Reading a nanobody interface against a HIRAN domain protein

The target is a HIRAN domain-containing protein from Micrococcales, possibly just one domain of it. The binder is a 115-residue nanobody, numbered sequentially rather than by an antibody scheme. Nothing here is measured: structures and binding effects alike are computed predictions.

Target sequence: MTTRTRVKGSAYAVSDAERARYGGREHLLIAEPDNEADPSAVAAYGKGHRVGYLSTARAASLAPLLAQLPGDAFRVTGSSTTSSTIVLWVDVPKVEPLRRFVRSSA

Starting binder: QVQLQESGGGLVQPGGSLRLSCAASGSTFRYYDTGWYRQPPGKQREWVATILRGGKTLYADSVKGRFAISRDNAKNTVYLQMNDLKPEDTAVYYCNANTPRGDSWGQGTQVTVSS

The site spans target strands carrying L28, I30, Y45, H49 and R50, a helix carrying E18, R21 and Y22, and loops carrying Y12, E32, G48 and D72. The binder meets it with its CDR loops and some framework. Every mutation is in the binder, and each trial is compared with the baseline, the best design so far.

Would D33→T/R53→K/N98→M tighten or loosen the grip on the target? Prediction: loosen it greatly. In the baseline, CDR1's D33 bonds to target Y45 and R50, CDR2's R53 pairs with target E32, and CDR3's N98 hydrogen-bonds to target H49. The variant cannot be placed reliably, and no one mutation can be blamed.

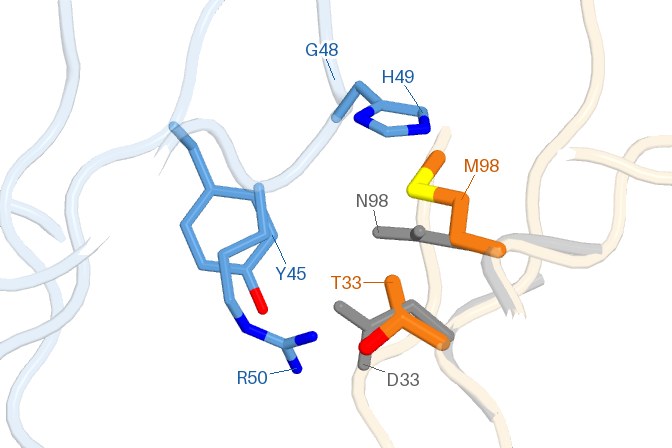
N98→M and D33→T overlaid on the earlier pose near target Y45, H49 and R50, with old side chains gray, new ones orange and target residues blue. Only one of the repeated predictions is pictured each time, with dashes for its possible hydrogen bonds; the discussion ignores those that don't recur across predictions.

What is the expected effect of D33→G/K56→Y/P100→V? Prediction: much diminished binding. Besides removing D33, this replaces CDR2's K56, which lies against target I30 and D72, and CDR3's P100, which rests on target Y12. The binding position is again uncertain. Both trials remove the acid at 33, a suggestive link but not proof.

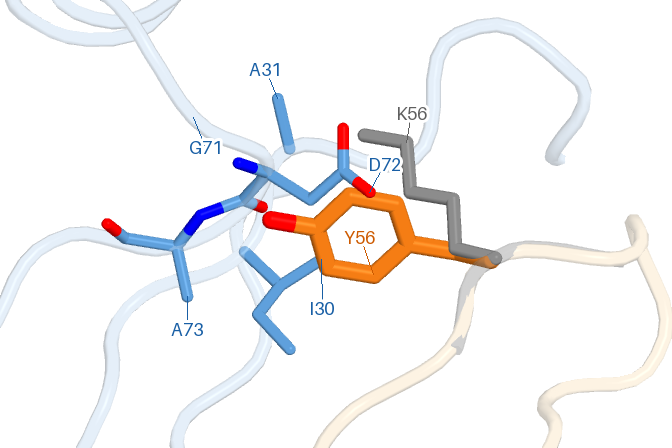
K56→Y overlaid on the earlier pose near target I30, A31 and D72.

Is G102→A likely to strengthen binding? Prediction: no, probably neutral. This CDR3 glycine only grazes target E18, and alanine finds no lasting partner, so the added methyl seems to matter little.

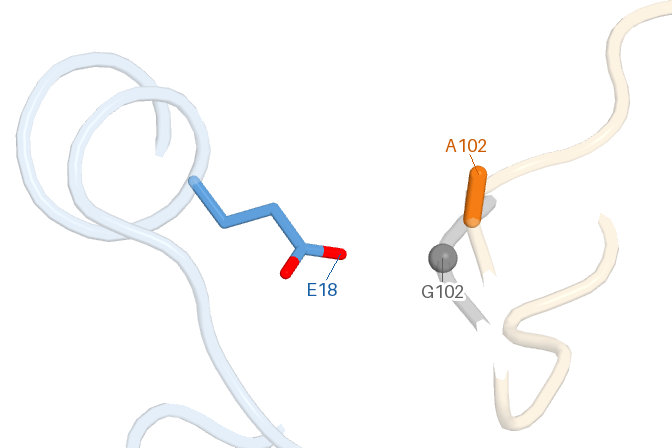
G102→A beside target E18.

Does L52→N make this a weaker binder? Prediction: not weaker, just about equivalent. CDR2's leucine sits against target I30 and Y45, which the polar asparagine only brushes. A large hydrophobic side chain appears unnecessary here.

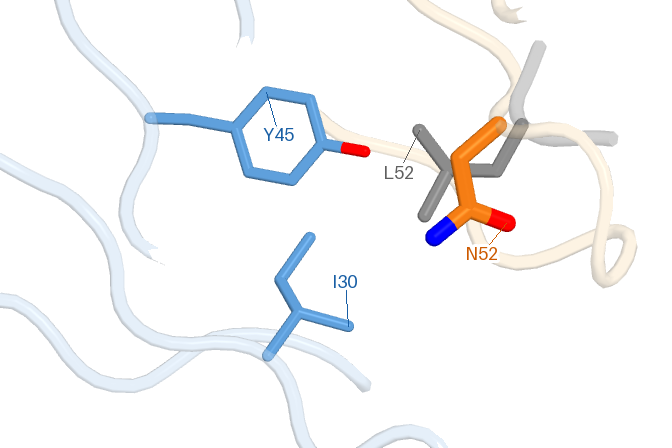
L52→N beside target I30 and Y45.

What does K56→I do to affinity? Prediction: raises it. Lysine touches target I30 and D72 and hydrogen-bonds to the backbone of target A31. Isoleucine keeps only the D72 contact, while binder Y31 gains a backbone hydrogen bond to target Y12. A compact, uncharged side chain may cost less to bury, though the contacts do not clearly explain the gain. This becomes the baseline.

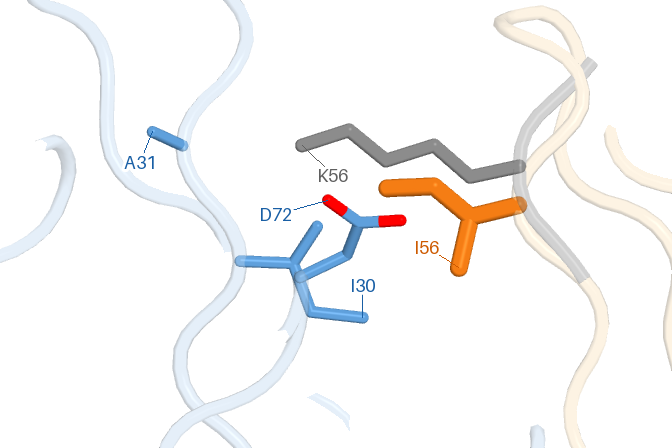
K56→I with target I30, A31 and D72.

Would P100→Y tighten or loosen the grip? Prediction: neither, likely. Proline rests on target Y12 and shares a backbone hydrogen bond with target A13. Tyrosine largely gives these up, but framework Y37 regains a bond to the backbone of target K47, perhaps compensating.

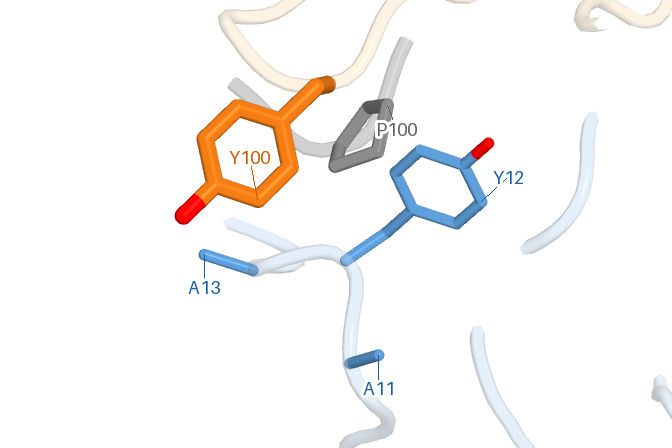
P100→Y near target A11, Y12 and A13.

What effect should T99→S have on binding? Prediction: essentially none. Both small alcohols merely skim target Y12 from CDR3. Binder Y31 loses its bond to that tyrosine at no evident cost.

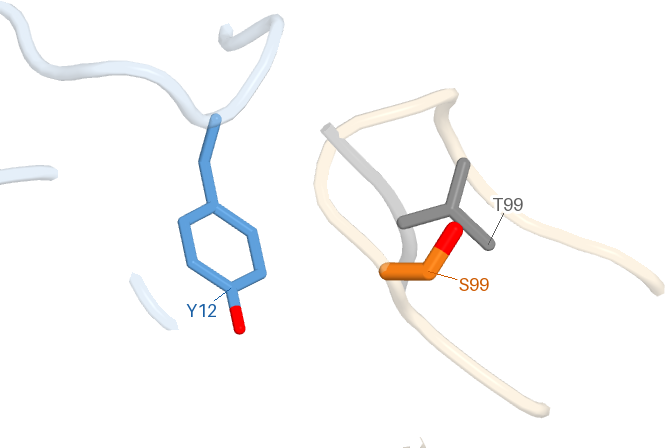
T99→S beside target Y12.

Is D33→E likely to strengthen binding? Prediction: no, it probably weakens it sharply. Like aspartate, glutamate touches and hydrogen-bonds to target Y45 and forms a salt bridge with target R50. These contacts do not explain the drop, but the extra methylene may strain a closely spaced arrangement.

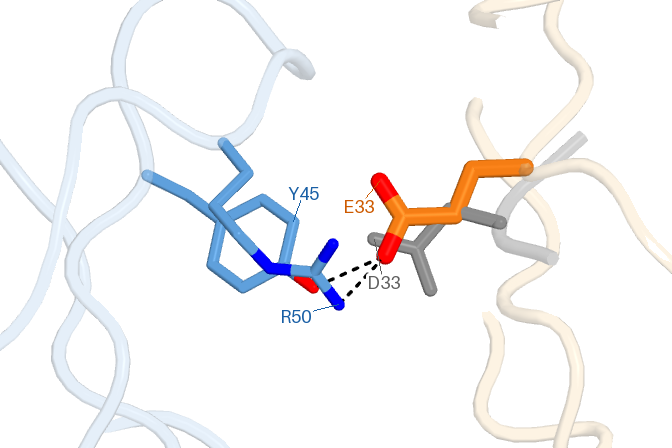
D33→E with target Y45 and R50.

Does L52→I/T99→D/D103→S make a weaker binder? Prediction: yes, a weaker one. I52 keeps leucine's contacts, while D99 has no stable partner. In CDR3, serine gives up D103's hydrogen bond and close contact with target H49. That loss is a plausible cause, but it is not isolated.

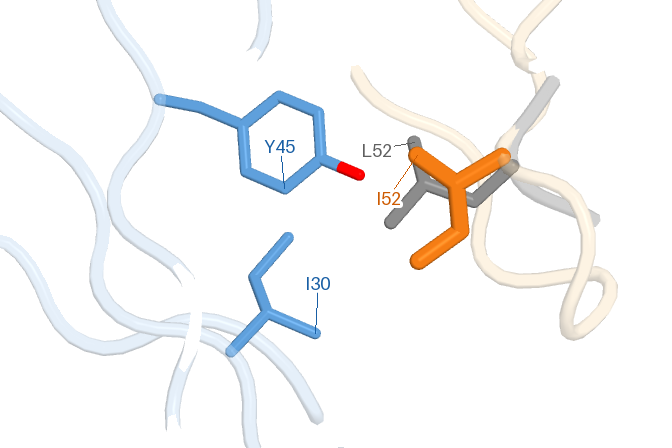
L52→I with target I30 and Y45.

What does L52→R/I56→R/P100→D do to affinity? Prediction: lowers it steeply. R52 adds bonds to target E32 and Y45, and R56 trades target D72 for the backbone of target A31. However, D100 lets go of target Y12 and A13, and binder D33 loses its salt bridge to target R50. The new polar bonds apparently cannot repay the disruption.

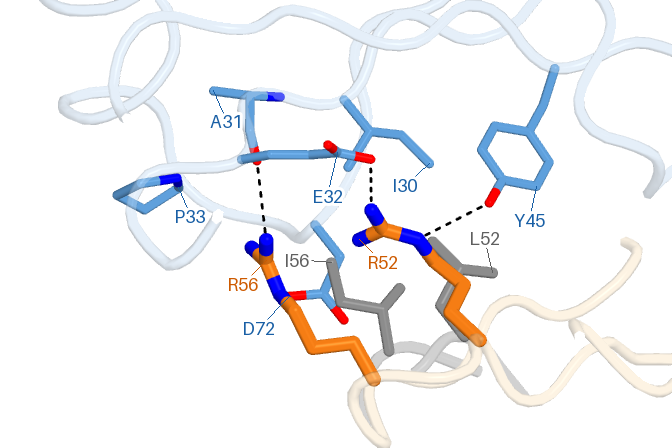
L52→R and I56→R near target I30, A31, E32, Y45 and D72.

Would T99→N tighten or loosen the grip? Prediction: neither, likely. A faint contact with target Y12 becomes a faint one with target R50, again suggesting that position 99 bears little load.

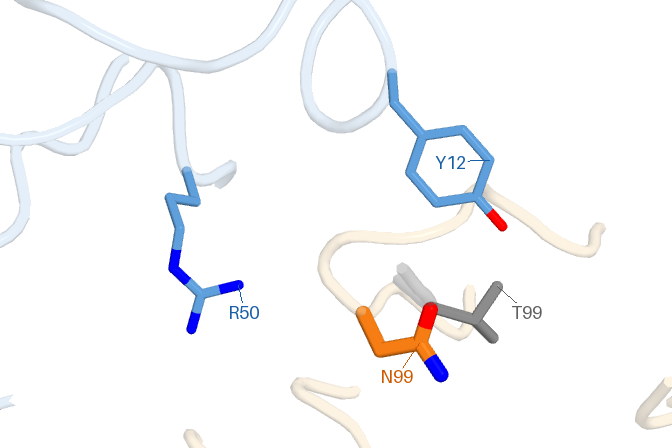
T99→N near target Y12 and R50.

What is the expected effect of L52→T? Prediction: enhanced binding. Threonine stays against target Y45 but leaves target I30, which binder I56 now reaches. Its short, branched shape may make room for that neighbor while keeping the Y45 contact that asparagine mostly loses. The baseline now carries I56 and T52.

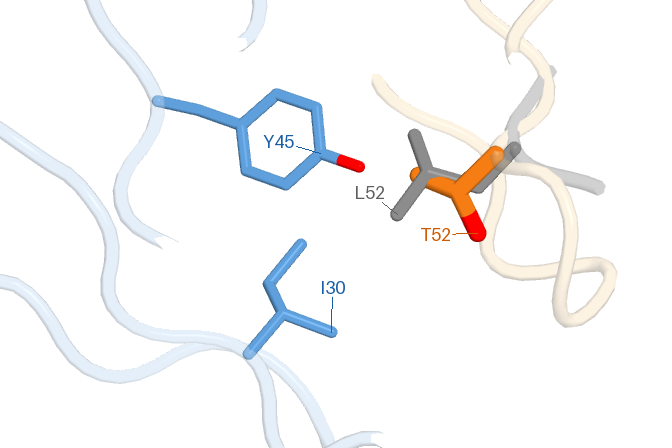
L52→T with target I30 and Y45.

Is T50→H likely to strengthen binding? Prediction: no, it probably weakens it severely. CDR2's threonine hydrogen-bonds to the backbone of target G48. With histidine, no dependable arrangement of the complex emerges, perhaps because a ring cannot fit so close to the target's main chain.

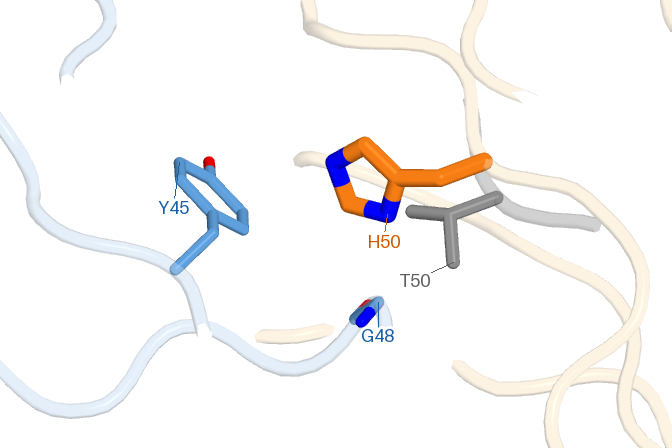
T50→H near target Y45 and G48.

Does N98→E make a weaker binder? Prediction: yes, weaker. In this baseline, asparagine only lightly meets target Y12, H49 and R50. Glutamate presses against H49 and hydrogen-bonds to the R50 backbone. More contact does not explain a loss, though partly burying a charge without a salt bridge could.

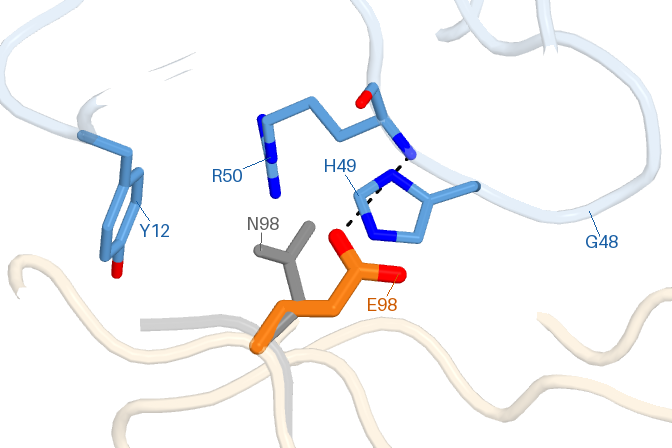
N98→E among target Y12, H49 and R50.

What does Y31→P/T99→M/D103→E do to affinity? Prediction: raises it. CDR1's P31 drops tyrosine's faint contact with target Y12, which M99 skims as threonine does. E103 stays against target H49 and trades its hydrogen bond there for one to target Y22 and a salt bridge with target R21, though it remains near the like-charged target E18. Its longer reach is an appealing explanation, but the mutations are not tested separately. All three join the baseline.

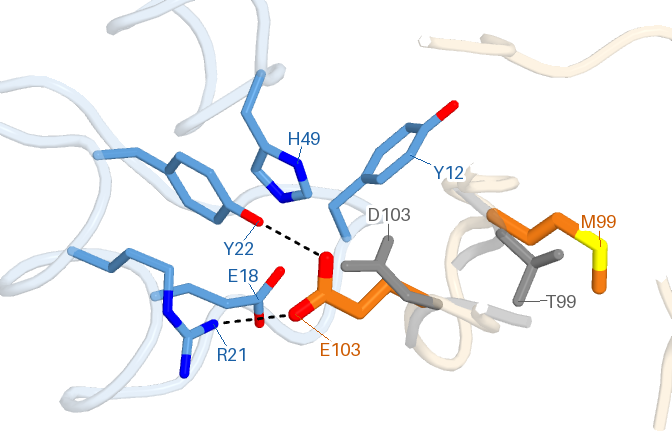
D103→E and T99→M with target Y12, E18, R21, Y22 and H49.

Would L58→Y tighten or loosen the grip? Prediction: loosen it. CDR2's leucine nestles against target L28, I30 and Y45. Tyrosine keeps these contacts and adds target G48, so the flat, larger ring may simply fit this hydrophobic patch less well.

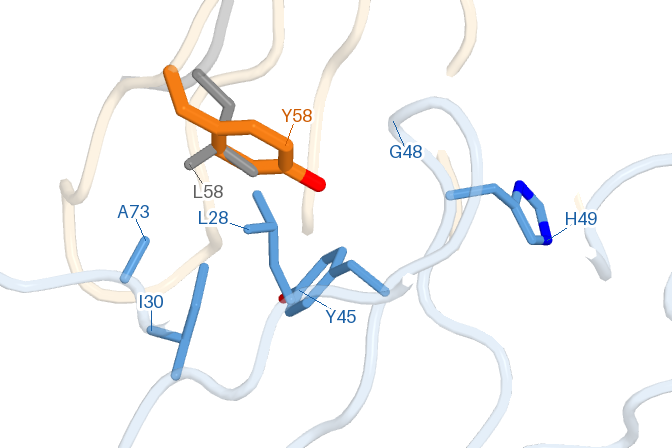
L58→Y with target L28, I30, Y45 and G48.

What effect should R53→H have on binding? Prediction: diminished binding. Arginine forms a salt bridge with target E32 and hydrogen-bonds to target Y53, despite the nearby positive target R50. The shorter, mostly neutral histidine offers only hydrogen bonds to E32 and R50, and binder P100 loses its bond to target A13. The missing charge pair probably matters.

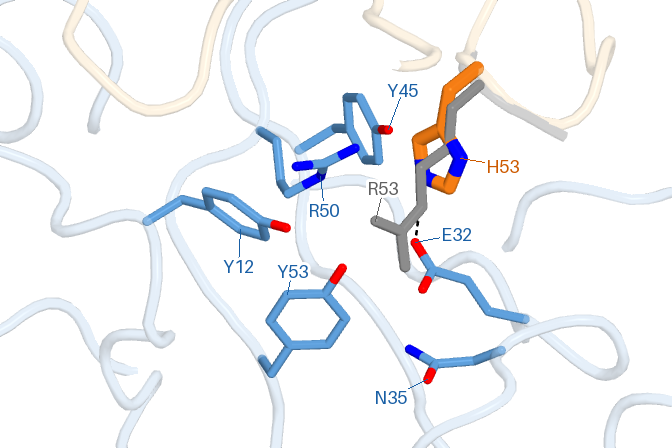
R53→H near target E32, R50 and Y53.

Is D33→Y likely to strengthen binding? Prediction: no, it probably weakens it greatly. Aspartate's bonds to target Y45 and R50 vanish, and the binder shifts to a different pose, with tyrosine against target L28, I30, Y45 and G48. Bulk seems a poor substitute for the short acid.

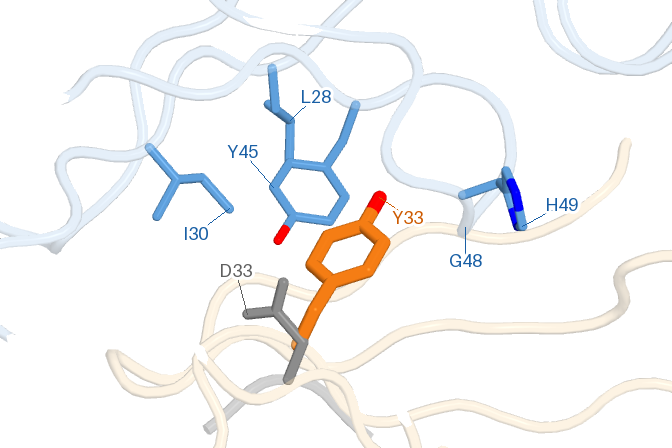
D33→Y, with the old binder overlaid on the new pose, near target L28, I30, Y45 and G48.

The best design overall carries Y31→P/L52→T/K56→I/T99→M/D103→E. It is predicted to bind far better than the start, with a confidently modelled interface.

Final binder: QVQLQESGGGLVQPGGSLRLSCAASGSTFRPYDTGWYRQPPGKQREWVATITRGGITLYADSVKGRFAISRDNAKNTVYLQMNDLKPEDTAVYYCNANMPRGESWGQGTQVTVSS

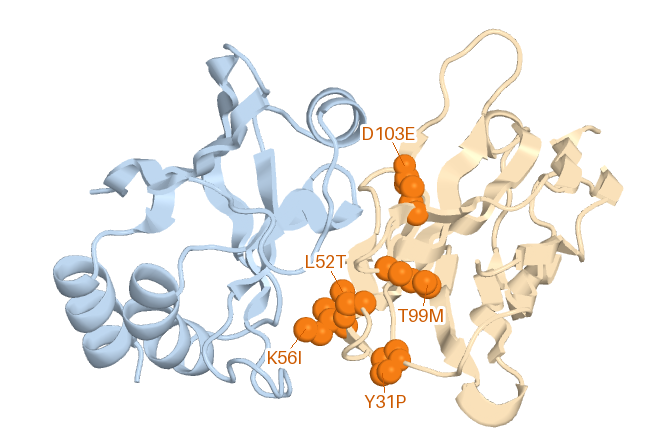
The final complex, target pale blue and binder pale orange, with side chains that differ from the start as orange spheres.

For this target, the predictions favor a binder with short polar anchors: aspartate at 33 for target Y45 and R50, and threonine at 50 for the target G48 backbone. Around the target's L28, I30 and Y45 patch, they favor modest side chains: threonine at 52, isoleucine at 56 and leucine at 58. They favor arginine at 53 for target E32, neutral asparagine at 98 beside target H49 and, less certainly, glutamate at 103 reaching target R21 and Y22. Framework Y37 and W47 also touch the target but are untested, while positions 99, 100 and 102 tolerate some change. The things to avoid are a longer acid at 33, rings at 33, 50, 53 or 58, and an acid at 98, even where they add contacts.